Reading a nanobody interface on a NUDIX domain protein

The starting design is a 123-residue nanobody modelled against a NUDIX domain-containing protein from Streptomyces. Its CDR3 loop lies along a strand of the target, while CDR1 and CDR2 rest around the end of a helix. The structures and binding effects here are all computed estimates that experiments would have to confirm.

Target sequence: METTHRPAARVICLDAAQRLLLLRWRDPFDGTWLWEPPGGGIEPGETPLAAARRELGEETGLDPAAVPDQSVPVDRDVQWNSKRYIGTEHFFVARFADE

Starting nanobody: QVQLQESGGGLVQAGGSLRLSCAASERTVRILILGWFRQAPGREREFLAQIAVVSDRTYYAESVKDRTTISRDNAKNTVYLEMNNLNADDTGIYFCAARAMPTGGFLVVDEYWGQGTQVTVSS

Numbering is sequential along each chain and follows no antibody scheme. In CDR3, the binder's L107 and V109 pair their backbones with the target's L22, and F106 settles into a largely hydrophobic patch beside it. At the helix, the binder's Q50 and R99 hydrogen bond to the backbones of the target's E58 and E59, respectively. Each candidate carries substitutions in the binder and is compared with the current lead, initially the starting design.

The first candidate has F to L at position 106 and D to E at position 110, both in CDR3. F106 packs against the target's C13, L14, D15, R19, L21 and F96, and D110 forms a salt bridge with the target's R24. The pair is evaluated for binding, and the predicted call is strongly unfavorable. No reliable pose emerges. Leucine may underfill the ring's space, or the longer glutamate may misplace its charge.

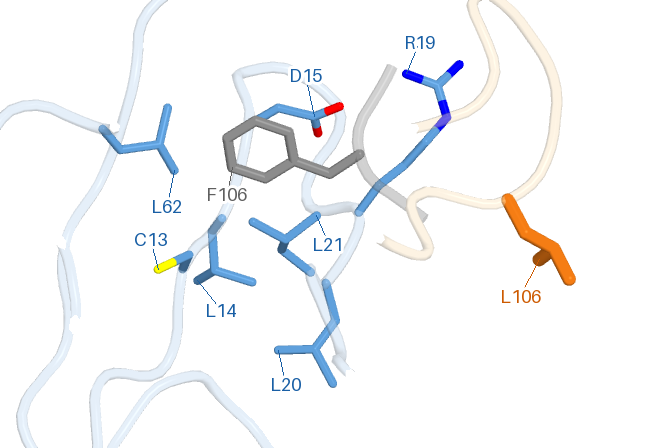
F to L at position 106, overlaid on the earlier pose near the target's C13, L14 and L21, with the old side chain gray, the new one orange and target residues blue. Only one of the repeated predictions is pictured each time, with dashes for its possible hydrogen bonds; the text follows the consensus of the predictions, so the two can differ.

Next come R to F at position 57 in CDR2 and R to G at position 99 in CDR3. R57 rests on the target's P64, and R99 both packs against and hydrogen bonds to the target's E59. Predicted binding is far down on the current lead, and the placement is uncertain. Glycine has no side chain to reach E59, a plausible cost, though the phenylalanine may contribute.

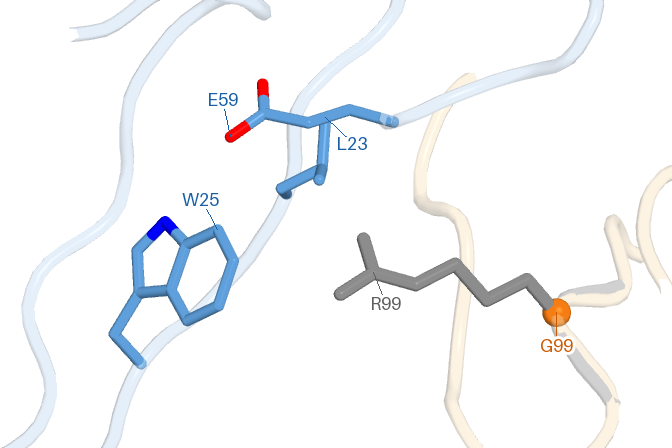
R to G at position 99, overlaid on the earlier pose beside the target's L23, W25 and E59.

Now take L to N at position 32 in CDR1 and M to R at position 101 in CDR3. L32 lies against the target's T60, while M101 grazes the target's L21. The expected effect on affinity is severely detrimental. There is no dependable pose to inspect, but both substitutions put polar groups where nonpolar ones met the target.

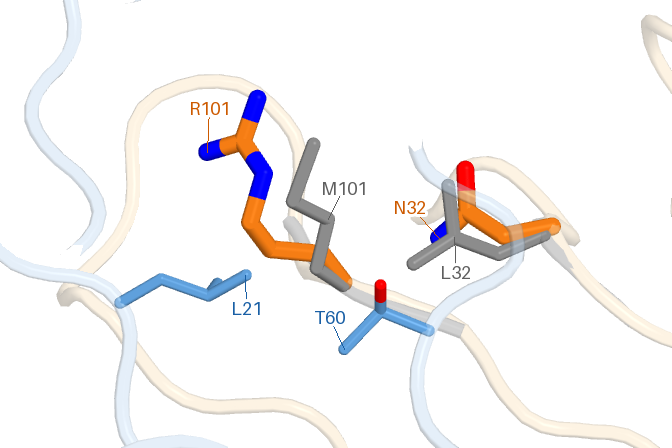
L to N at position 32 and M to R at position 101, overlaid on the earlier pose with the target's L21 and T60.

Another candidate combines R to N at position 57 with F to L at position 106, altering the residues on the target's P64 and its hydrophobic patch. It is predicted to be a much worse binder, with no settled pose. Leucine at 106 has now fared badly with different partners, which casts suspicion on it without isolating it.

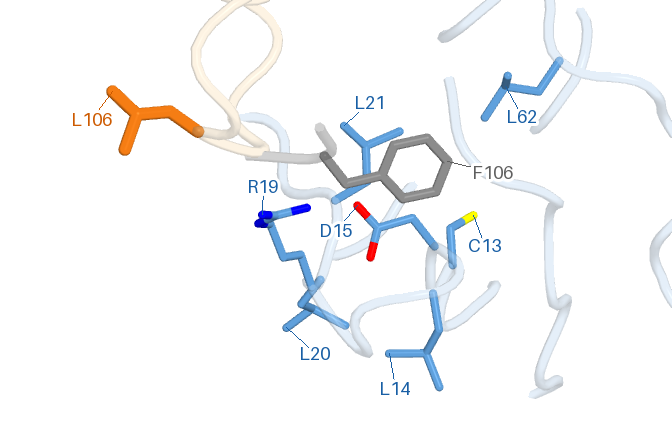
F to L at position 106, overlaid on the earlier pose among the target's C13, L14, L20 and L21.

Consider F to W at position 106 with L to I at position 107. F106 fills the patch, and L107 meets the target's L22 through its backbone. On evaluation, the computed call is unfavorable. The pose is again uncertain. Tryptophan stays aromatic but may be too bulky, and isoleucine's branching could constrain the neighboring backbone.

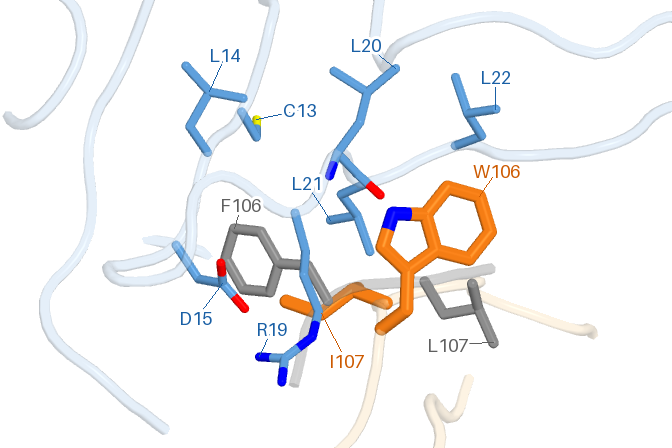
F to W at position 106 and L to I at position 107, overlaid on the earlier pose with the target's C13, L21 and L22.

The next pair is I to K at position 33 in CDR1 and F to V at position 106. I33 covers the target's T60 and G61, and F106 occupies the patch. Modelled binding falls far below the current lead, and no convincing pose forms. Valine probably reaches little of the patch, while lysine brings charge to a nonpolar contact.

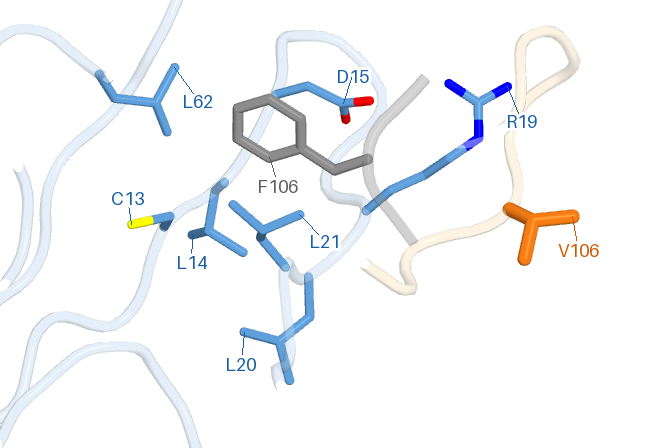
F to V at position 106, overlaid on the earlier pose near the target's C13, L14 and L21.

We turn to R to P at position 30 in CDR1 and G to S at position 105 in CDR3. R30 lies against the target's E99 and hydrogen bonds to its backbone, while G105 brushes the target's D15 and R19. The predicted effect on affinity is detrimental. P30 makes no lasting contact, and S105 only skims R19. The binder's L107 gains a backbone bond to the target's L20, but F106 loses its backbone bond to the target's D15, and R57 leaves the target's P64. The losses seem to outweigh the gain.

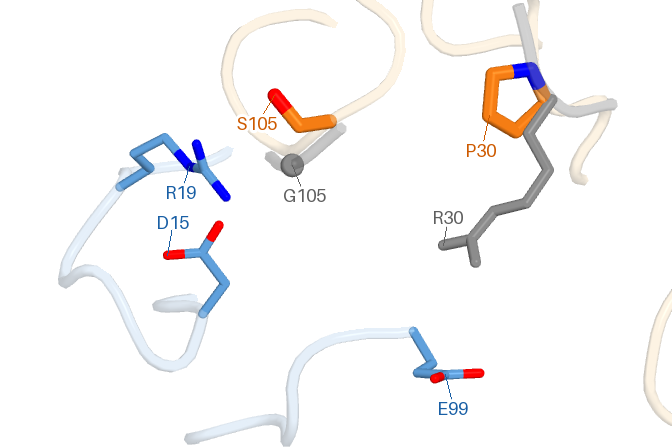
G to S at position 105 and R to P at position 30, with the target's D15, R19 and E99.

Then come R to E at position 99 and E to D at position 111, in CDR3. R99 bonds to the backbone of the target's E59, whereas E111 has no regular contact. The prediction is a much worse binder that cannot be placed reliably. Position 99 is the likelier cause, since glutamate cannot donate that hydrogen bond and brings negative charge toward an acidic residue.

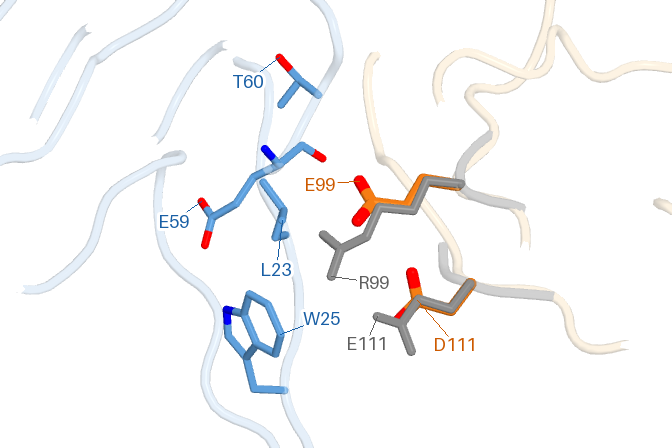
R to E at position 99 and E to D at position 111, overlaid on the earlier pose with the target's W25, E59 and T60.

Further along CDR3, a candidate has V to T at position 108 and D to R at position 110. V108 packs against the target's R24 and W35, and D110 pairs with that arginine's charge. Assessed for binding, it draws a strongly unfavorable prediction. With no trustworthy pose, we can only infer that arginine repels R24, or that threonine's hydroxyl suits W35 poorly.

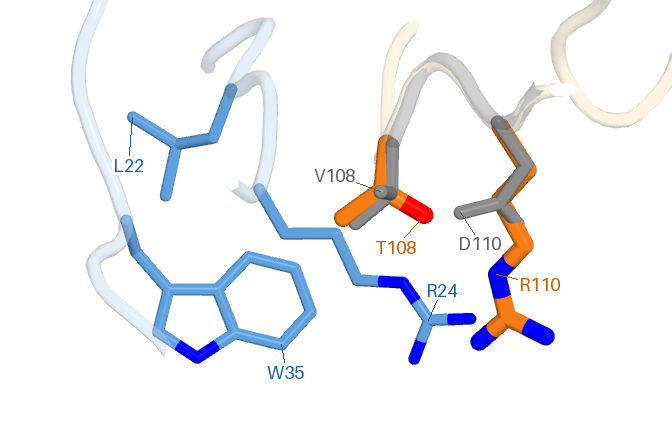
V to T at position 108 and D to R at position 110, with the target's L22, R24 and W35.

Now consider T to N at position 28 in CDR1 and L to G at position 107. T28 makes no persistent contact, and L107 pairs its backbone with the target's L22. Predicted binding is up, and this candidate becomes the current lead, carrying both substitutions forward. N28 remains off the interface, and G107 keeps the backbone pairing. The contacts do not explain the gain, though glycine may let the loop settle more easily.

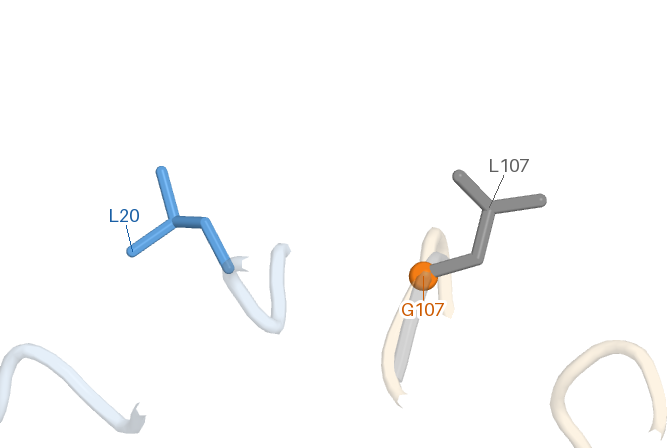
L to G at position 107, beside the target's L20.

From this lead come M to L at position 101 and G to L at position 107. M101 grazes the target's L21, and G107 bonds to the target's L22. The computed effect on affinity is detrimental. L101 packs more fully against L21, and L107 keeps the backbone bond. Restoring leucine at 107 may undo the earlier gain, although position 101 changes too.

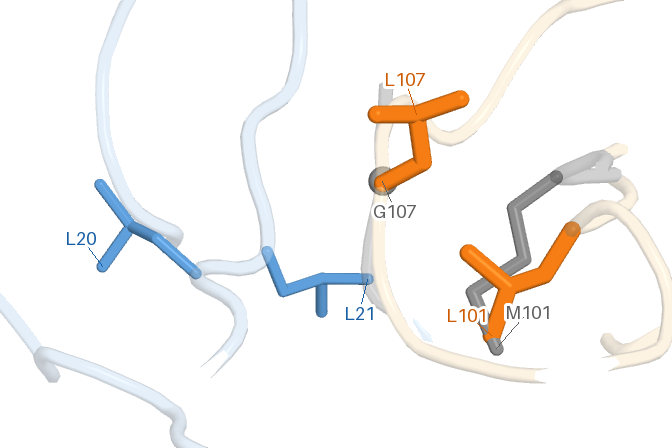
G to L at position 107 and M to L at position 101, with the target's L20 and L21.

At the helix, we have I to P at position 33 and Y to D at position 59 in CDR2. I33 now covers the target's E59, T60 and G61, and Y59 lies on the target's G57 and E58. A much worse binder is expected. The pose shifts, putting P33 against the target's E58 and E59 and the binder's D59 near the target's acidic E43 and E58. The binder's R57 leaves P64 for salt bridges with E43 and E58, but also nears the target's positive R54. The binder's Q50 and A52 lose their holds on the target's E58 and G61. Charge repulsion and lost packing probably both contribute.

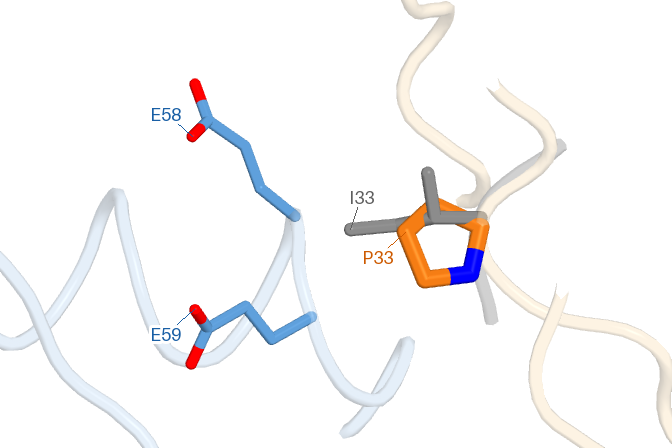
I to P at position 33, with the old binder overlaid on the new pose beside the target's E58 and E59.

The following candidate pairs L to Y at position 32 with F to L at position 106. L32 touches the target's T60, and F106 sits in the patch. The modelled verdict on binding is strongly unfavorable, and the pose is unresolved. Tyrosine may crowd T60, but leucine at 106 is again the recurring suspect.

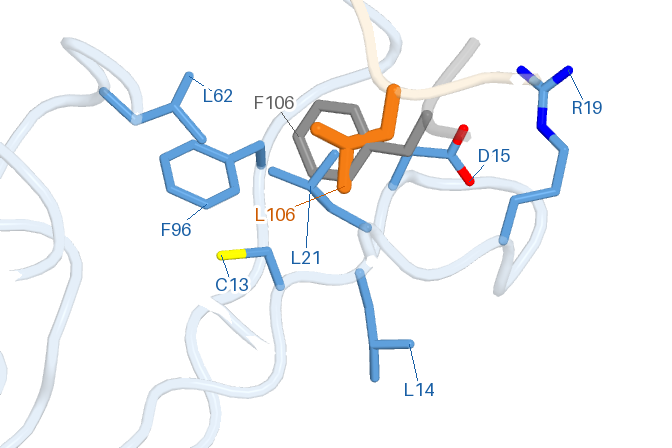
F to L at position 106, among the target's C13, L14, L21 and F96.

Next are I to N at position 33 and R to K at position 99. I33 spans the target's E59 to G61, and R99 bonds to the backbone of E59. Predicted binding drops far below the current lead. N33 now bonds to that backbone but gives up the packing, and K99 only brushes the target's W25 and E59. The binder's M101 moves closer to the target's L21. Positive charge alone may not replace arginine's reach and hydrogen-bonding geometry.

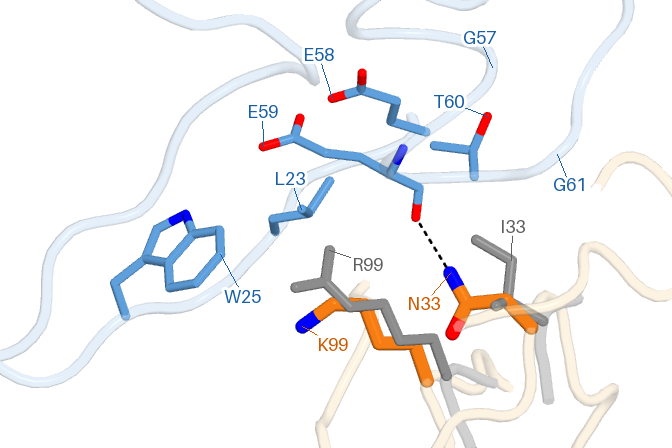
I to N at position 33 and R to K at position 99, with the target's W25, E59, T60 and G61.

Take M to A at position 101 with F to N at position 106. M101 lightly touches the target's L21, and F106 fills the adjoining patch. The expected effect on affinity is severely detrimental. A101 still grazes L21. N106 hydrogen bonds to the backbones of the target's C13 and R19, and G107 adds a bond to the target's L20, but packing on the target's C13, L14 and F96 disappears. New hydrogen bonds apparently cannot repay the lost hydrophobic burial.

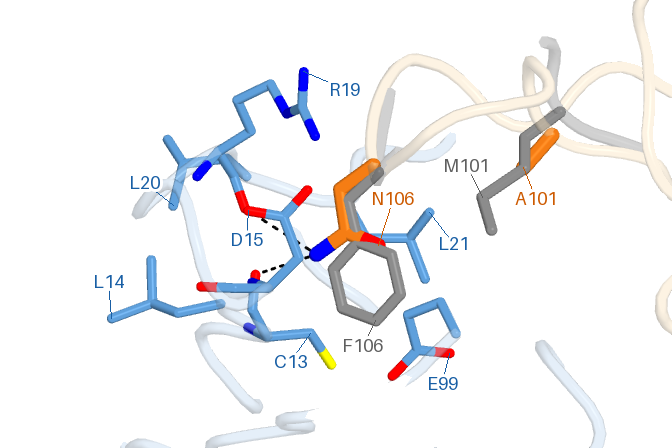
F to N at position 106 and M to A at position 101, with the target's C13, L14, R19 and L21.

Another candidate has A to P at position 52 in CDR2 and F to M at position 106. A52 rests on the target's G61, and F106 reaches the target's C13 and L14 within the patch. This is computed to be a much worse binder. P52 stays on G61, and the binder's M101 packs more closely on the target's L21. M106 adds the target's L20 and E99 but misses C13 and L14. A flexible chain may fill this space less well than a ring, though proline could also strain CDR2.

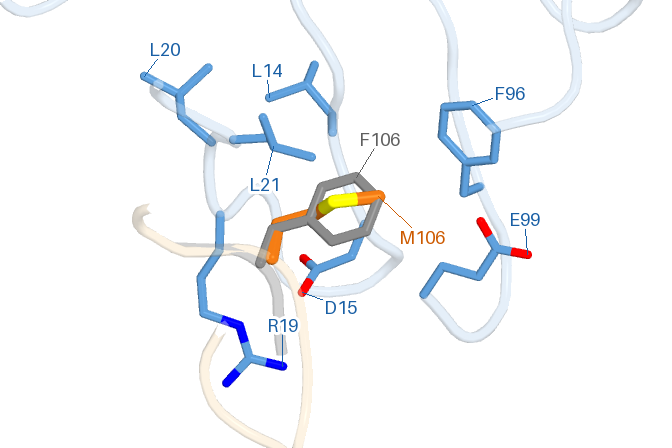
F to M at position 106, with the target's L14, L21, F96 and E99.

Consider A to S at position 52 with D to N at position 110. A52 meets the target's G61, and D110 holds the salt bridge to the target's R24. The predicted call on binding is neutral, so the current lead stays. S52 adds a hydrogen bond to the backbone of G61, N110 barely reaches R24, and the binder's F106 picks up the target's E99. Either gains offset the loss, or the salt bridge contributes little.

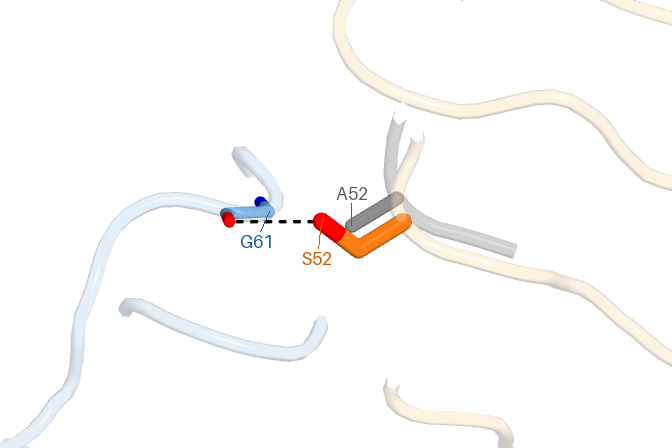
A to S at position 52, beside the target's G61.

We move to S to N at position 55 in CDR2 and M to I at position 101. S55 skims the target's G61, and M101 the target's L21. Modelled binding is up, and both substitutions pass into a new current lead. N55 lightly touches G61 and the target's D63, I101 still grazes L21, and the binder's G107 gains a backbone bond to the target's L20. Extended strand pairing may help, but neither substitution can be credited alone.

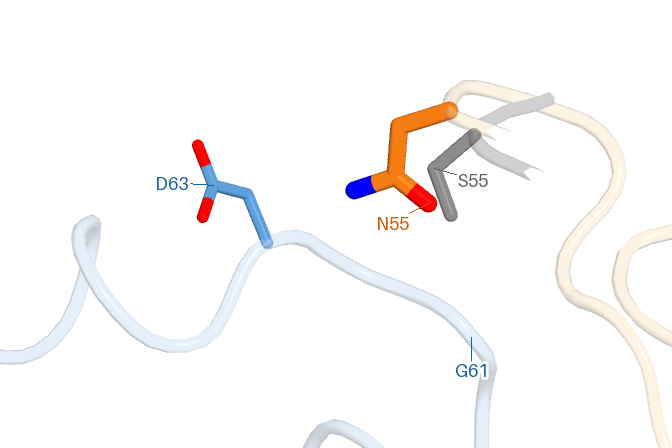
S to N at position 55, with the target's G61 and D63.

Now take G to K at position 105 and G to R at position 107. G105 brushes the target's D15 and R19, and G107 bonds to the backbones of the target's L20 and L22. The predicted effect on affinity is detrimental. K105 packs against R19, R107 keeps only the L22 bond, and the binder's R57 leaves the target's P64. Long, positive side chains near R19 may bring repulsion and disturb the loop.

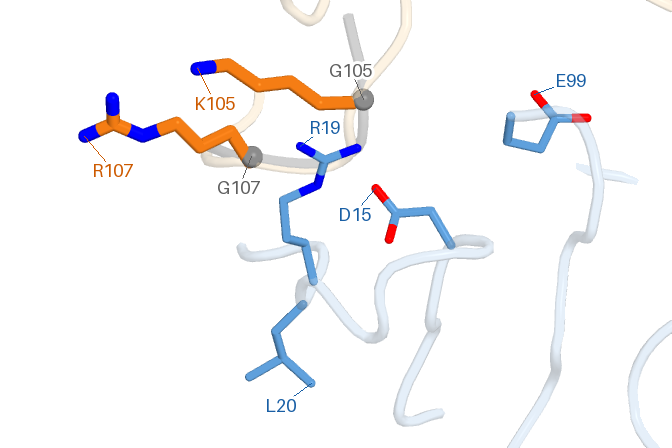
G to R at position 107 and G to K at position 105, with the target's D15, R19 and L20.

The best design overall carries T to N at position 28, S to N at position 55, M to I at position 101 and L to G at position 107. It is predicted to bind far better than the start, and its interface is modelled with confidence.

Final nanobody: QVQLQESGGGLVQAGGSLRLSCAASERNVRILILGWFRQAPGREREFLAQIAVVNDRTYYAESVKDRTTISRDNAKNTVYLEMNNLNADDTGIYFCAARAIPTGGFGVVDEYWGQGTQVTVSS

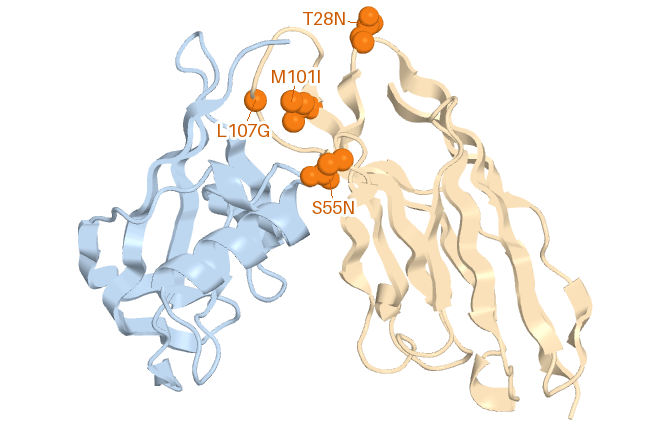
The whole final complex, with the target pale blue, the binder pale orange and side chains that differ from the start as orange spheres.

For this target, the predictions favor a CDR3 that pairs its backbone with the target's L20 and L22 through binder positions 107 and 109, with glycine preferred at 107 and probably at 105. They favor phenylalanine at 106, filling the patch around the target's C13, L14, L21 and F96. Every candidate replacing it loses ground, although each also carries another substitution. Valine at 108 covers the target's R24 and W35. Aspartate at 110 complements R24, and neutral asparagine appears tolerable alongside serine at 52.

At the helix, the predictions favor arginine at 99 bonding to the backbone of the target's E59, leucine and isoleucine at 32 and 33 over the target's T60 and G61, and tyrosine at 59 on the target's G57 and E58. They disfavor acidic side chains facing the target's glutamates, positive ones near its R19 and R24, and trading hydrophobic packing for extra hydrogen bonds. The predicted gains come from candidates that leave the main side-chain contacts intact and adjust the residues around them.